A nanobody against a Caulobacter DUF6883 domain-containing protein

The binder covers a largely nonpolar surface where a helix lies beside a beta strand in the target, a DUF6883 domain-containing protein from Caulobacter. The starting nanobody pairs its CDR3 loop with that strand, backbone to backbone, while CDR1, CDR3 and framework side chains rest against the helix.

Target sequence: MKLPGGESVQIDPRKLVDYALSPTHPVGKHKARLFASRLGLTQADAPALEAALRIAAASQDATLIKSDAWGQRWQIDFMFQFGALSAMITSGWIVPADGSAVRLTSVFIARDPG

Starting nanobody: QVQLQESGGGLVQAGGSLRLSCAASGRTFSLALMGWFRQAPGKEREFVTAIIWSSGKANYADSVKGRFTISRDNAKNTAYLQMNSLKPEDTAVYYCAGIFRDEDQPPLIKFYWGQGTQVTVSS

The predicted pose of the binder on its target:
């Protein structure tokens, strides 16, 4: 299945710069450490991660996680190769019931299975 | 494997123009995006511009809007960066960047850097 509306998603750059890739955010720093160690991807590379997320949303298979009166929550997992390093990225998306644009809710380096 | 071949850098006086090229080649791939980052001496790498391959939609860093134009030639898998009204502050190594979907191993998305091209703008 593909993410409904995935060709025109909203990605708030603050979720990347100020959270998932932020080495100083109280919670997000744990995500940022994994992006740096597993991909060599730092805060300065936020535009590269955003571009990858837009490509993933438009093209990769997605899994419906939850559906309720407020909308649908979807997950897209994709392997991302950044230079010489690779890691699995998990991204969360919401498809709002009111028909507003699909938007990124979360992004992080996926844990190894097993 | 995918390779990015860059060309077009050099030395130019302030107010001048240069055109960079970046051609993608290699095994089977689906080109999704091409663009440029740059790195000046003593500074972190920064985004300059990118173009979404399917739509041709481009975006630019604020510092280059109105002066730089990215374009693409689908048939040649090549992006071009026209740099006009160059300033000494534009002096940097310019790195082509590409995002590719692997046709053999979905859901794999690959980001590659080019080798870099020096652009020097003298006053």
């Amino acid at each position: 299945m593909k993410l409904p509306g995935g060709e025109s998603v909203q990605i708030d750059p603050r979720k990347l710069v100020d959270y998932a890739l932020s080495p100083t955010h109280p919670v997000g720093k744990h995500k940022a450490r994994l992006f740096a160690s597993r991909l060599g991807l730092t805060q300065a590379d936020a535009p590269a991660l955003e571009a990858a997320l837009r490509i993933a949303a438009a093209s990769q298979d997605a899994t419906l996680i939850k559906s309720d009166a407020w909308g649908q929550r979807w997950q897209i997992d994709f392997m991302f190769q950044f230079g010489a390093l690779s890691a699995m990225i998990t991204s969360g998306w919401i498809v709002p019931a009111d028909g507003s644009a699909v938007r990124l809710t979360s992004v992080f380096i996926a844990r190894d299975p097993g | 494997q995918v390779q990015l071949q860059e060309s077009g850098g050099g030395l130019v006086q302030a107010g001048g123009s240069l055109r960079l090229s970046c051609a993608a080649s290699g095994r089977t791939f689906s080109l999704a995006l091409m663009g440029w980052f740059r790195q000046a001496p003593g500074k972190e790498r920064e985004f300059v511009t990118a173009i979404i391959w399917s739509s041709g939609k481009a975006n630019y860093a604020d510092s280059v809007k109105g002066r730089f134009t990215i374009s693409r030639d689908n048939a040649k898998n090549t992006a071009y960066l026209q740099m006009n009204s160059l300033k000494p502050e534009d002096t940097a190594v310019y790195y082509c960047a590409g995002i590719f979907r692997d046709e053999d191993q979905p859901p794999l998305i690959k980001f590659y850097w080019g080798q870099g091209t020096q652009v020097t703008v003298s006053s």

Every structure and every change in binding here comes from a computational model, not from measurement. Numbering runs sequentially along each chain and follows no antibody scheme. Each design is made from, and compared with, the parent sequence, meaning the best so far. Substituted residues belong to the binder, and the residues they touch belong to the target.

Design 1. In CDR1, L33 grazes A51; in CDR3, I99 rests against A51 and L108 against M79. If we introduce L33Y, I99R and L108H, should we expect the binder to improve? Prediction: No, expect a steep decline. The model finds no convincing placement for the binder, so new contacts cannot be read. Bulkier or more polar groups may fit this nonpolar surface poorly, but no single substitution can be blamed.

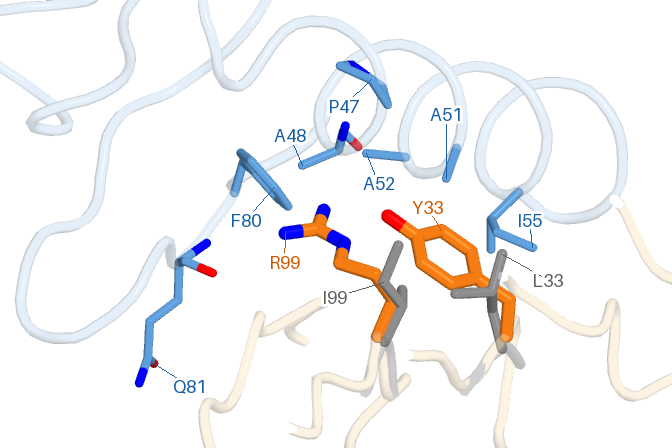
I99R and L33Y, overlaid on the parent's pose near target A51, A52 and I55, with old side chains gray, new ones orange and target residues blue. Only one of the repeated predictions is pictured each time, with dashes for its possible hydrogen bonds; a bond that most other predictions lack is treated as absent in the text.

Design 2. In CDR3, I109 reaches between helix and strand to touch I55, A56, Q60, F78 and F80, and its backbone hydrogen-bonds with M79 and Q81. K110 leans on Q81, which Y112 only brushes. Do I109V, K110G and Y112V weaken or strengthen the predicted grip? Prediction: They weaken it greatly. V109 keeps only F80 and the backbone bond to Q81, G110 hardly reaches Q81, and V112 has no lasting contact. Together, the smaller side chains probably leave the interface underfilled.

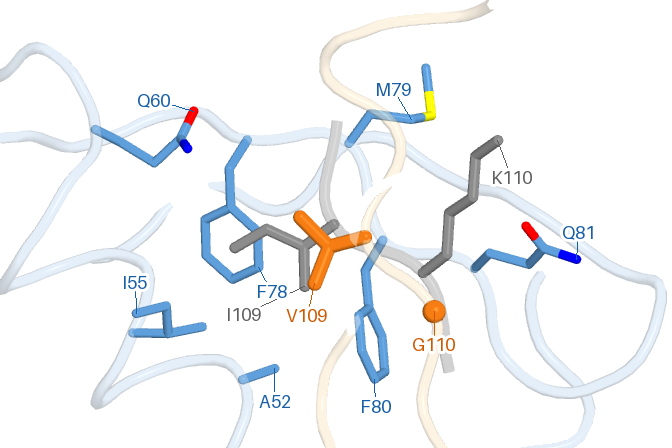
I109V and K110G near target I55, F78, F80 and Q81.

Design 3. I109E puts an acid in place of that same isoleucine between helix and strand. Does predicted binding go down? Prediction: Yes, sharply. E109 still touches I55 and F78, keeps the strand pairing, and hydrogen-bonds to Q60 and the A56 backbone. Elsewhere, binder S55 gains a bond to target E7, while binder W113 loses target F82. The new bonds probably cannot repay the cost of stripping water from a charge in a greasy pocket.

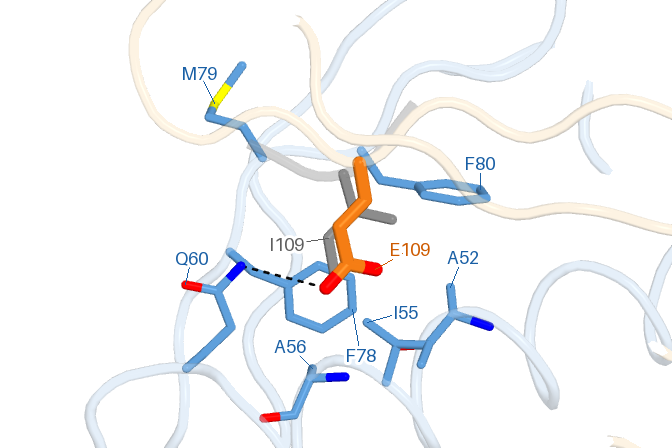
I109E among target I55, A56, Q60 and F78.

Design 4. I99 contacts A51, L108 contacts M79, and Y112 skims Q81. Should a binder with I99P, L108Y and Y112F take priority? Prediction: No, binding falls. P99 touches A51, A52 and I55, Y108 stays on M79, F112 makes no persistent contact, and the backbone of binder P107 gains a bond to target Q60. These contacts do not explain the decline, though proline might strain the base of CDR3.

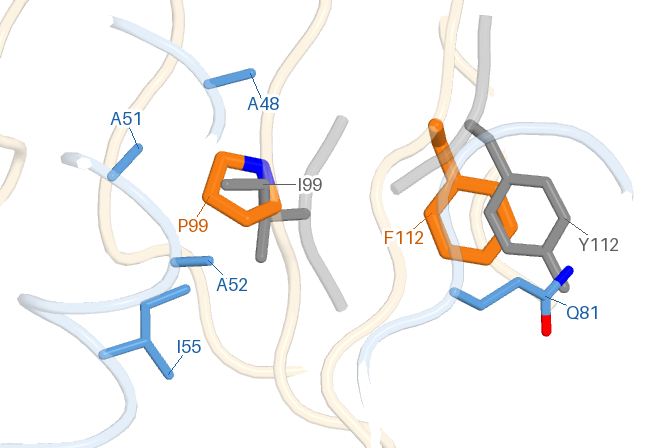
I99P and Y112F near target A51, A52, I55 and Q81.

Design 5. I109L exchanges the isoleucine touching I55, A56, Q60, F78 and F80 for its isomer. What happens to predicted affinity? Prediction: It holds about steady, and the parent sequence stays. L109 retains I55, F78 and both backbone partners. Equal nonpolar volume seems to suffice, even with fewer neighbours touched.

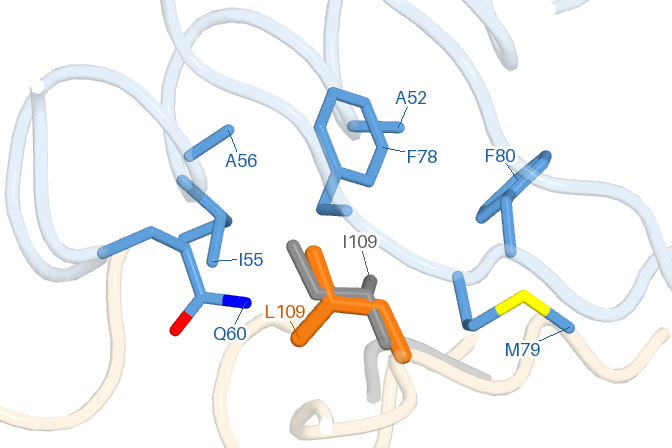
I109L among target I55, A56, F78 and F80.

Design 6. I109V, now alone, takes a carbon from the side chain that spans I55 on the helix and F78 on the strand. Should we expect an improvement? Prediction: No, expect a large decline. V109 keeps F78, F80 and the strand pairing but lets go of I55, A56 and Q60. Binder F47 and W113 also lose target P47 and F82, respectively. Valine appears too short to bridge the pocket, which could account for much of design 2.

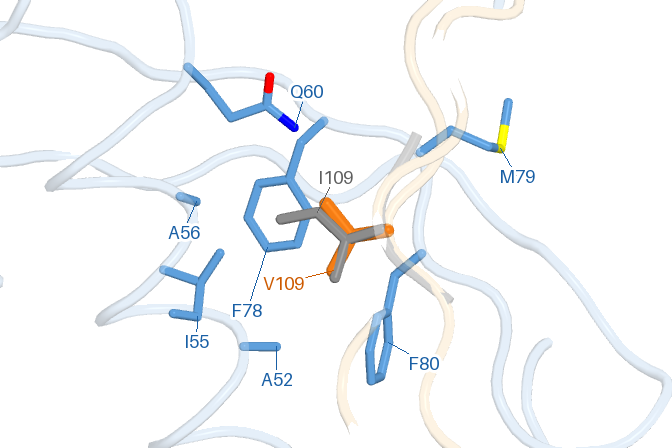
I109V among target I55, A56, F78 and F80.

Design 7. In CDR3, R101 lies against I55 and L108 against M79. F111 nestles among A48, F80 and F82, with backbone bonds to Q81 and G83. Do R101S, L108P and F111L tighten or loosen the predicted hold? Prediction: They loosen it considerably. The binder shifts, S101 scarcely meets I55, and P108 remains on M79. L111 keeps only F82 and the Q81 bond, and binder W113 loses target F82. Losing the aromatic ring and adding proline to the paired segment are both plausible causes.

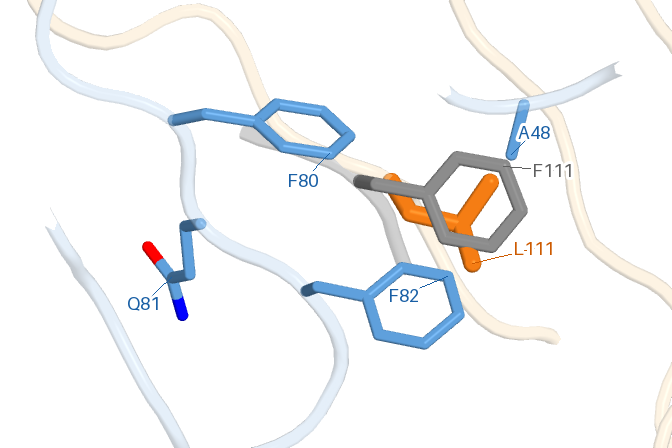
F111L near target A48, F80, Q81 and F82.

Design 8. P107, in CDR3, makes a backbone hydrogen bond with M79. After P107N, does predicted binding drop? Prediction: No, it goes up, and this design becomes the parent sequence. N107 preserves the M79 bond, and the backbone of binder P106 gains one to target Q60. Replacing the rigid ring with a small polar amide may let the loop settle against this more polar end of the site.

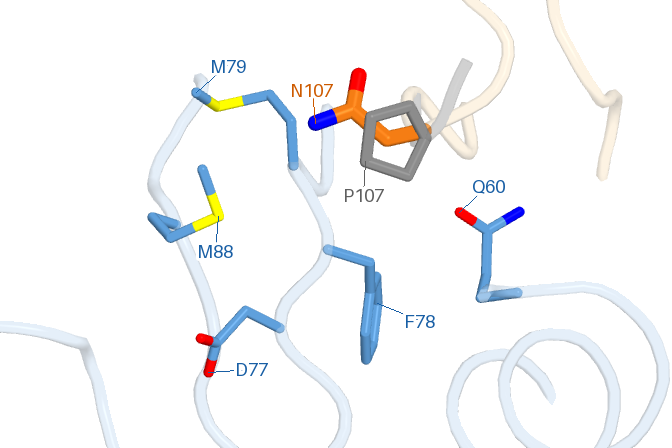
P107N near target Q60, D77, F78 and M79.

Design 9. In CDR3, F100 has no regular target contact, I109 fills its pocket beside I55 and F78, and K110 lies along Q81. Do F100V, I109L and K110I together deserve priority? Prediction: Yes, binding rises, and all three join N107 in the new parent sequence. V100 stays off the target, L109 touches I55, A56, Q60 and F78, and I110 keeps Q81. Binder L33 and I52 gain target I55 as binder I99 leaves it. Binder R101 now hydrogen-bonds to target S59, while binder F111 loses its bond to target G83. Valine and isoleucine favor extended backbones and may steady the loop. I109L alone was neutral earlier, but the source of this gain is not isolated.

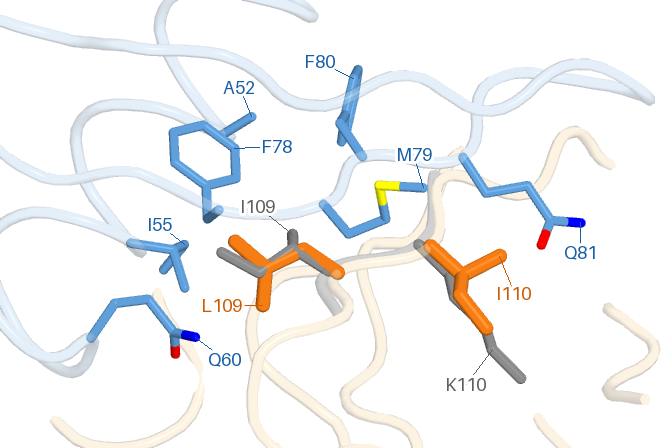
I109L and K110I near target I55, Q60, F78 and Q81.

Design 10. A32, in CDR1, sets its methyl group against I55. What happens to predicted affinity with A32L? Prediction: It falls. L32 still touches I55, but binder L33 loses target A51, and binder P106 and N107 lose their bonds to target Q60. The larger side chain may nudge the binder out of its close fit.

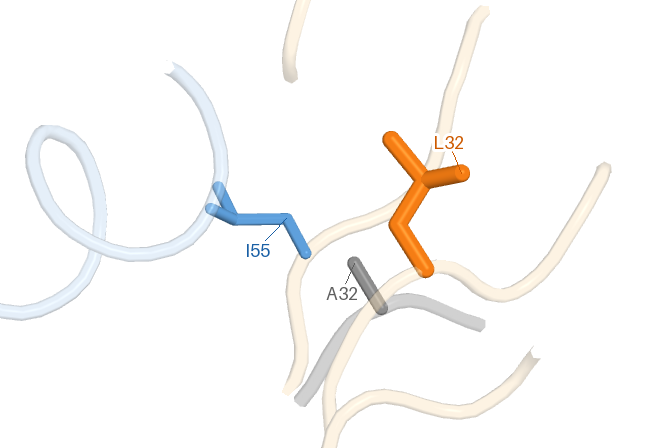
A32L beside target I55.

Design 11. D104 sits in CDR3 with no sustained target contact. If we introduce D104S, should the binder improve? Prediction: No, expect no meaningful change, so the parent sequence stays. S104 is also clear of the target, which suggests that this charge matters little to the interface.

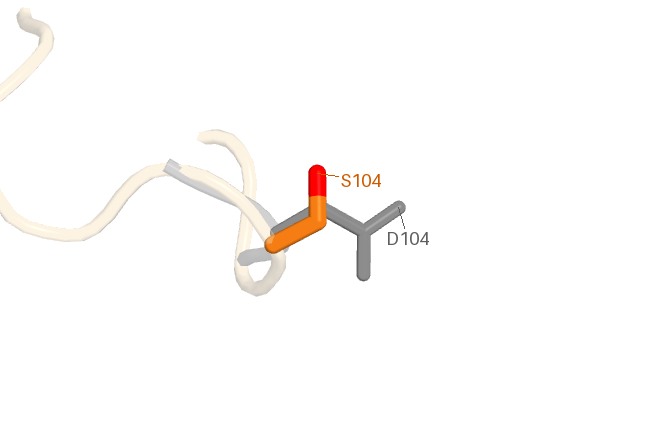
D104S, with no target residue close enough to draw.

Design 12. In CDR2, I52 presses on I55 and N59 grazes R54; in CDR3, the P106 backbone bonds to Q60. Do I52L, N59V and P106I weaken or strengthen the predicted grip? Prediction: They weaken it greatly. L52 only skims I55, V59 loses touch, and I106 just brushes D61. Binder N107 still touches target Q60 but no longer hydrogen-bonds to it. Looser helix packing and the lost Q60 bonds may both contribute.

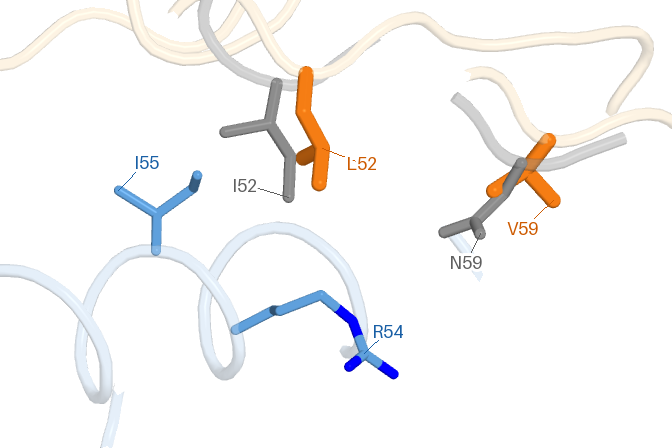
I52L and N59V near target R54 and I55.

Design 13. T28, in CDR1, has no stable contact with the target. Does predicted binding go down after T28G? Prediction: No, it stays about level, and the substitution is not kept. G28 makes no lasting contact either, so this position seems to lie outside the interface.

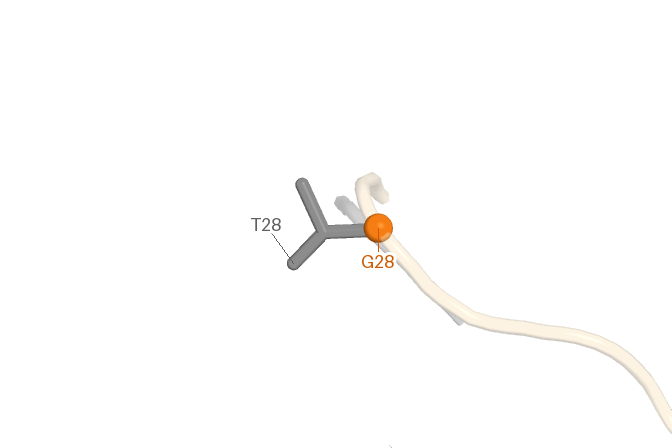
T28G, with no target residue near enough to show.

Design 14. L109 contacts I55, A56, Q60 and F78. Should L109W be a priority? Prediction: No, binding falls. W109 keeps the strand pairing and all those neighbours except A56. Binder K57 gains target S8, and binder L108 gains F80 and Q81, but the binder's F37, R101 and P106 lose the target's A48, S59 and Q60, respectively. The indole is probably too bulky to fit without displacing surrounding contacts.

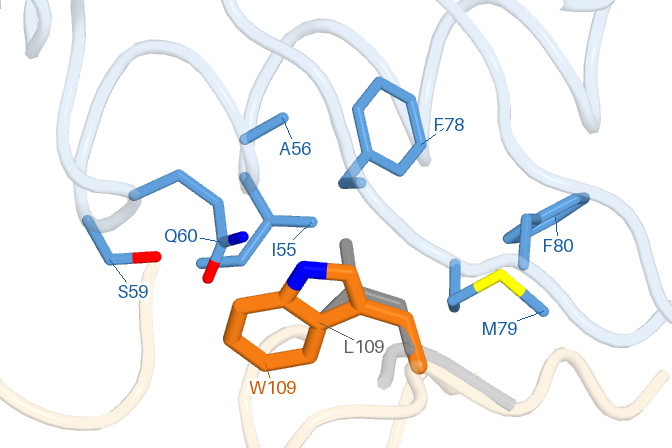
L109W among target I55, A56, Q60 and F78.

Design 15. I99 now rests on A51 and A52. What does I99V do to predicted affinity? Prediction: Affinity falls. V99 trades A52 for I55, and binder F37 loses target A48. Alanines leave a shallow surface on the helix, which the longer isoleucine probably fills better.

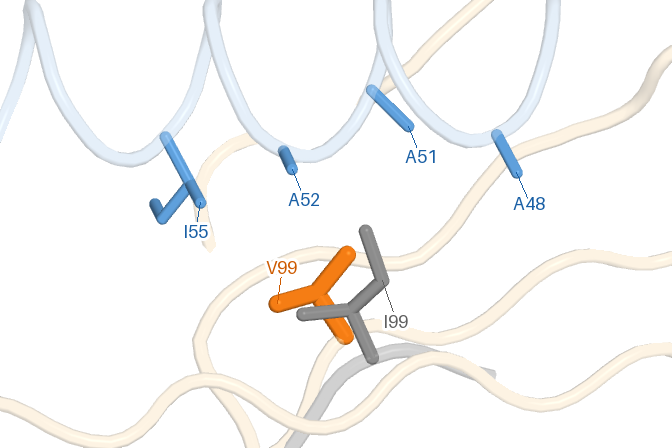
I99V near target A48, A51, A52 and I55.

Design 16. I52 touches I55, and L109 occupies its pocket. N107, in the current parent sequence, lies against F78 and hydrogen-bonds to Q60 and the backbones of D77 and M79. Should we expect I52F, N107S and L109M to help? Prediction: No, expect a large decline. F52 touches R54 and I55, while M109 keeps I55, A56 and F78. S107 has only a backbone bond to Q60, a bond that binder P106 loses. Dismantling the asparagine's network is a likely contributor, though it is not tested alone.

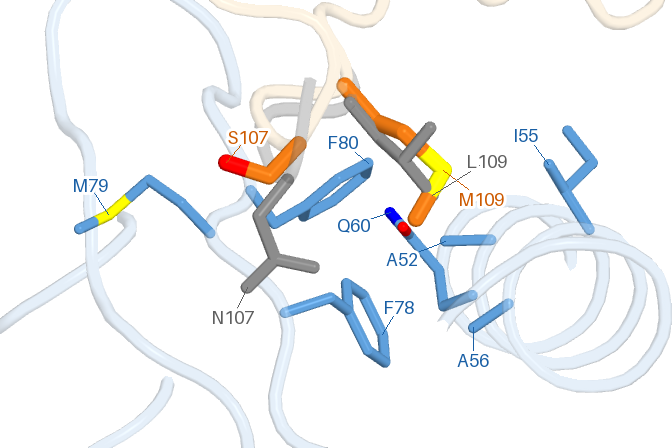
L109M and N107S near target I55, Q60, F78 and M79.

Design 17. L109 spans helix and strand, I110 rests on Q81, and F111 contacts A48, F80 and F82 with a backbone bond to Q81. Do L109F, I110L and F111L strengthen or weaken the predicted hold? Prediction: They weaken it. F109 loses A56 and F78, L110 stays on Q81, and L111 loses F82 and the backbone bond. Framework contacts along the helix also rearrange. Leucine at 109 and phenylalanine at 111 appear to match the surface better than the reverse, though I110L may contribute too.

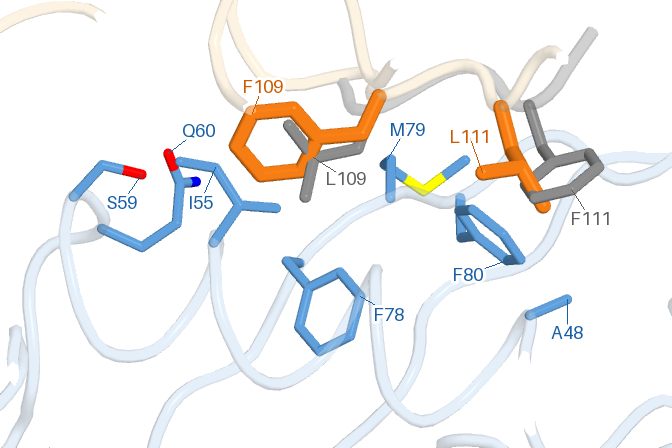
L109F and F111L near target A48, I55, F78 and F80.

Design 18. A32 and I52 both touch I55, as does L109 from its pocket. After A32G, I52R and L109Y, does predicted binding go down? Prediction: Yes, it does. G32 hardly meets I55, and R52 leaves it to bond with the E7 backbone. Y109 keeps leucine's contacts and adds hydrogen bonds to S59 and Q60, but binder R101 loses its bond to target S59, and binder N107 its bonds to Q60 and D77. The new polar contacts seem to displace existing ones while I55 loses nonpolar cover.

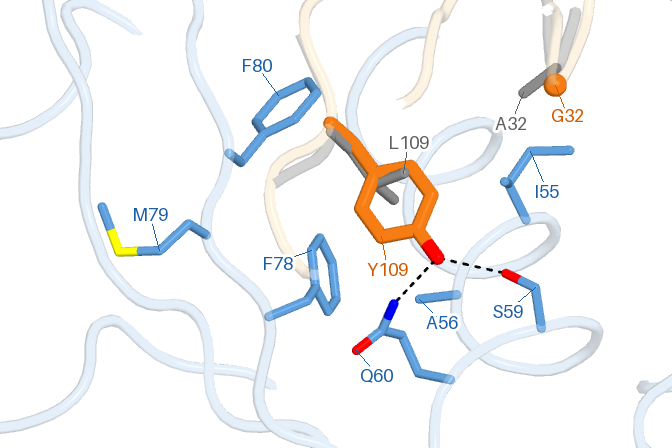
L109Y and A32G near target I55, S59, Q60 and F78.

Design 19. L33, in CDR1, now lies against A51 and I55. Is L33I worth prioritizing? Prediction: No, binding falls. I33 touches the same pair, but binder I52 loses target I55 and binder L109 loses target A56. Branching nearer the backbone may disturb how neighbouring side chains fit around the helix.

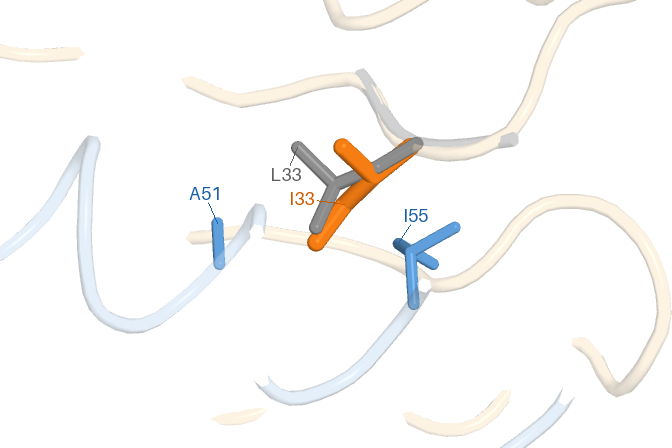
L33I beside target A51 and I55.

The best overall is design 9, which carries F100V, P107N, I109L and K110I. It is predicted to bind far better than the starting nanobody, with a confidently modelled interface.

Final sequence: QVQLQESGGGLVQAGGSLRLSCAASGRTFSLALMGWFRQAPGKEREFVTAIIWSSGKANYADSVKGRFTISRDNAKNTAYLQMNSLKPEDTAVYYCAGIVRDEDQPNLLIFYWGQGTQVTVSS

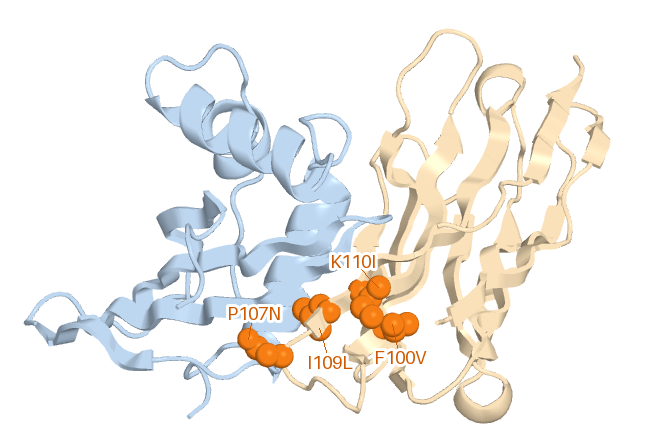
The final complex, with the target pale blue, the binder pale orange, and side chains that differ from the start as orange spheres.

For this target, the predictions favor a CDR3 that pairs with the backbone of target M79 and Q81 and sets leucine or isoleucine at binder position 109, between target I55 and F78. Valine appears too short there, tryptophan too large and glutamate too polar. They favor asparagine at binder 107, bonding to target Q60 and the D77 backbone. Binder F111 against target A48, F80 and F82, and binder I110 on target Q81, also look worth keeping, although neither is tested alone.

Along the helix, the predictions favor closely fitted nonpolar side chains: binder A32, L33, I52 and I99 around target A51, A52 and I55. Even modest changes of size or branching at 32, 33 and 99 lower predicted binding, while the substitutions tried at binder 28 and 104 make little difference. The things to avoid are buried charge, underfilled or crowded pockets, and new hydrogen bonds gained at the expense of existing contacts.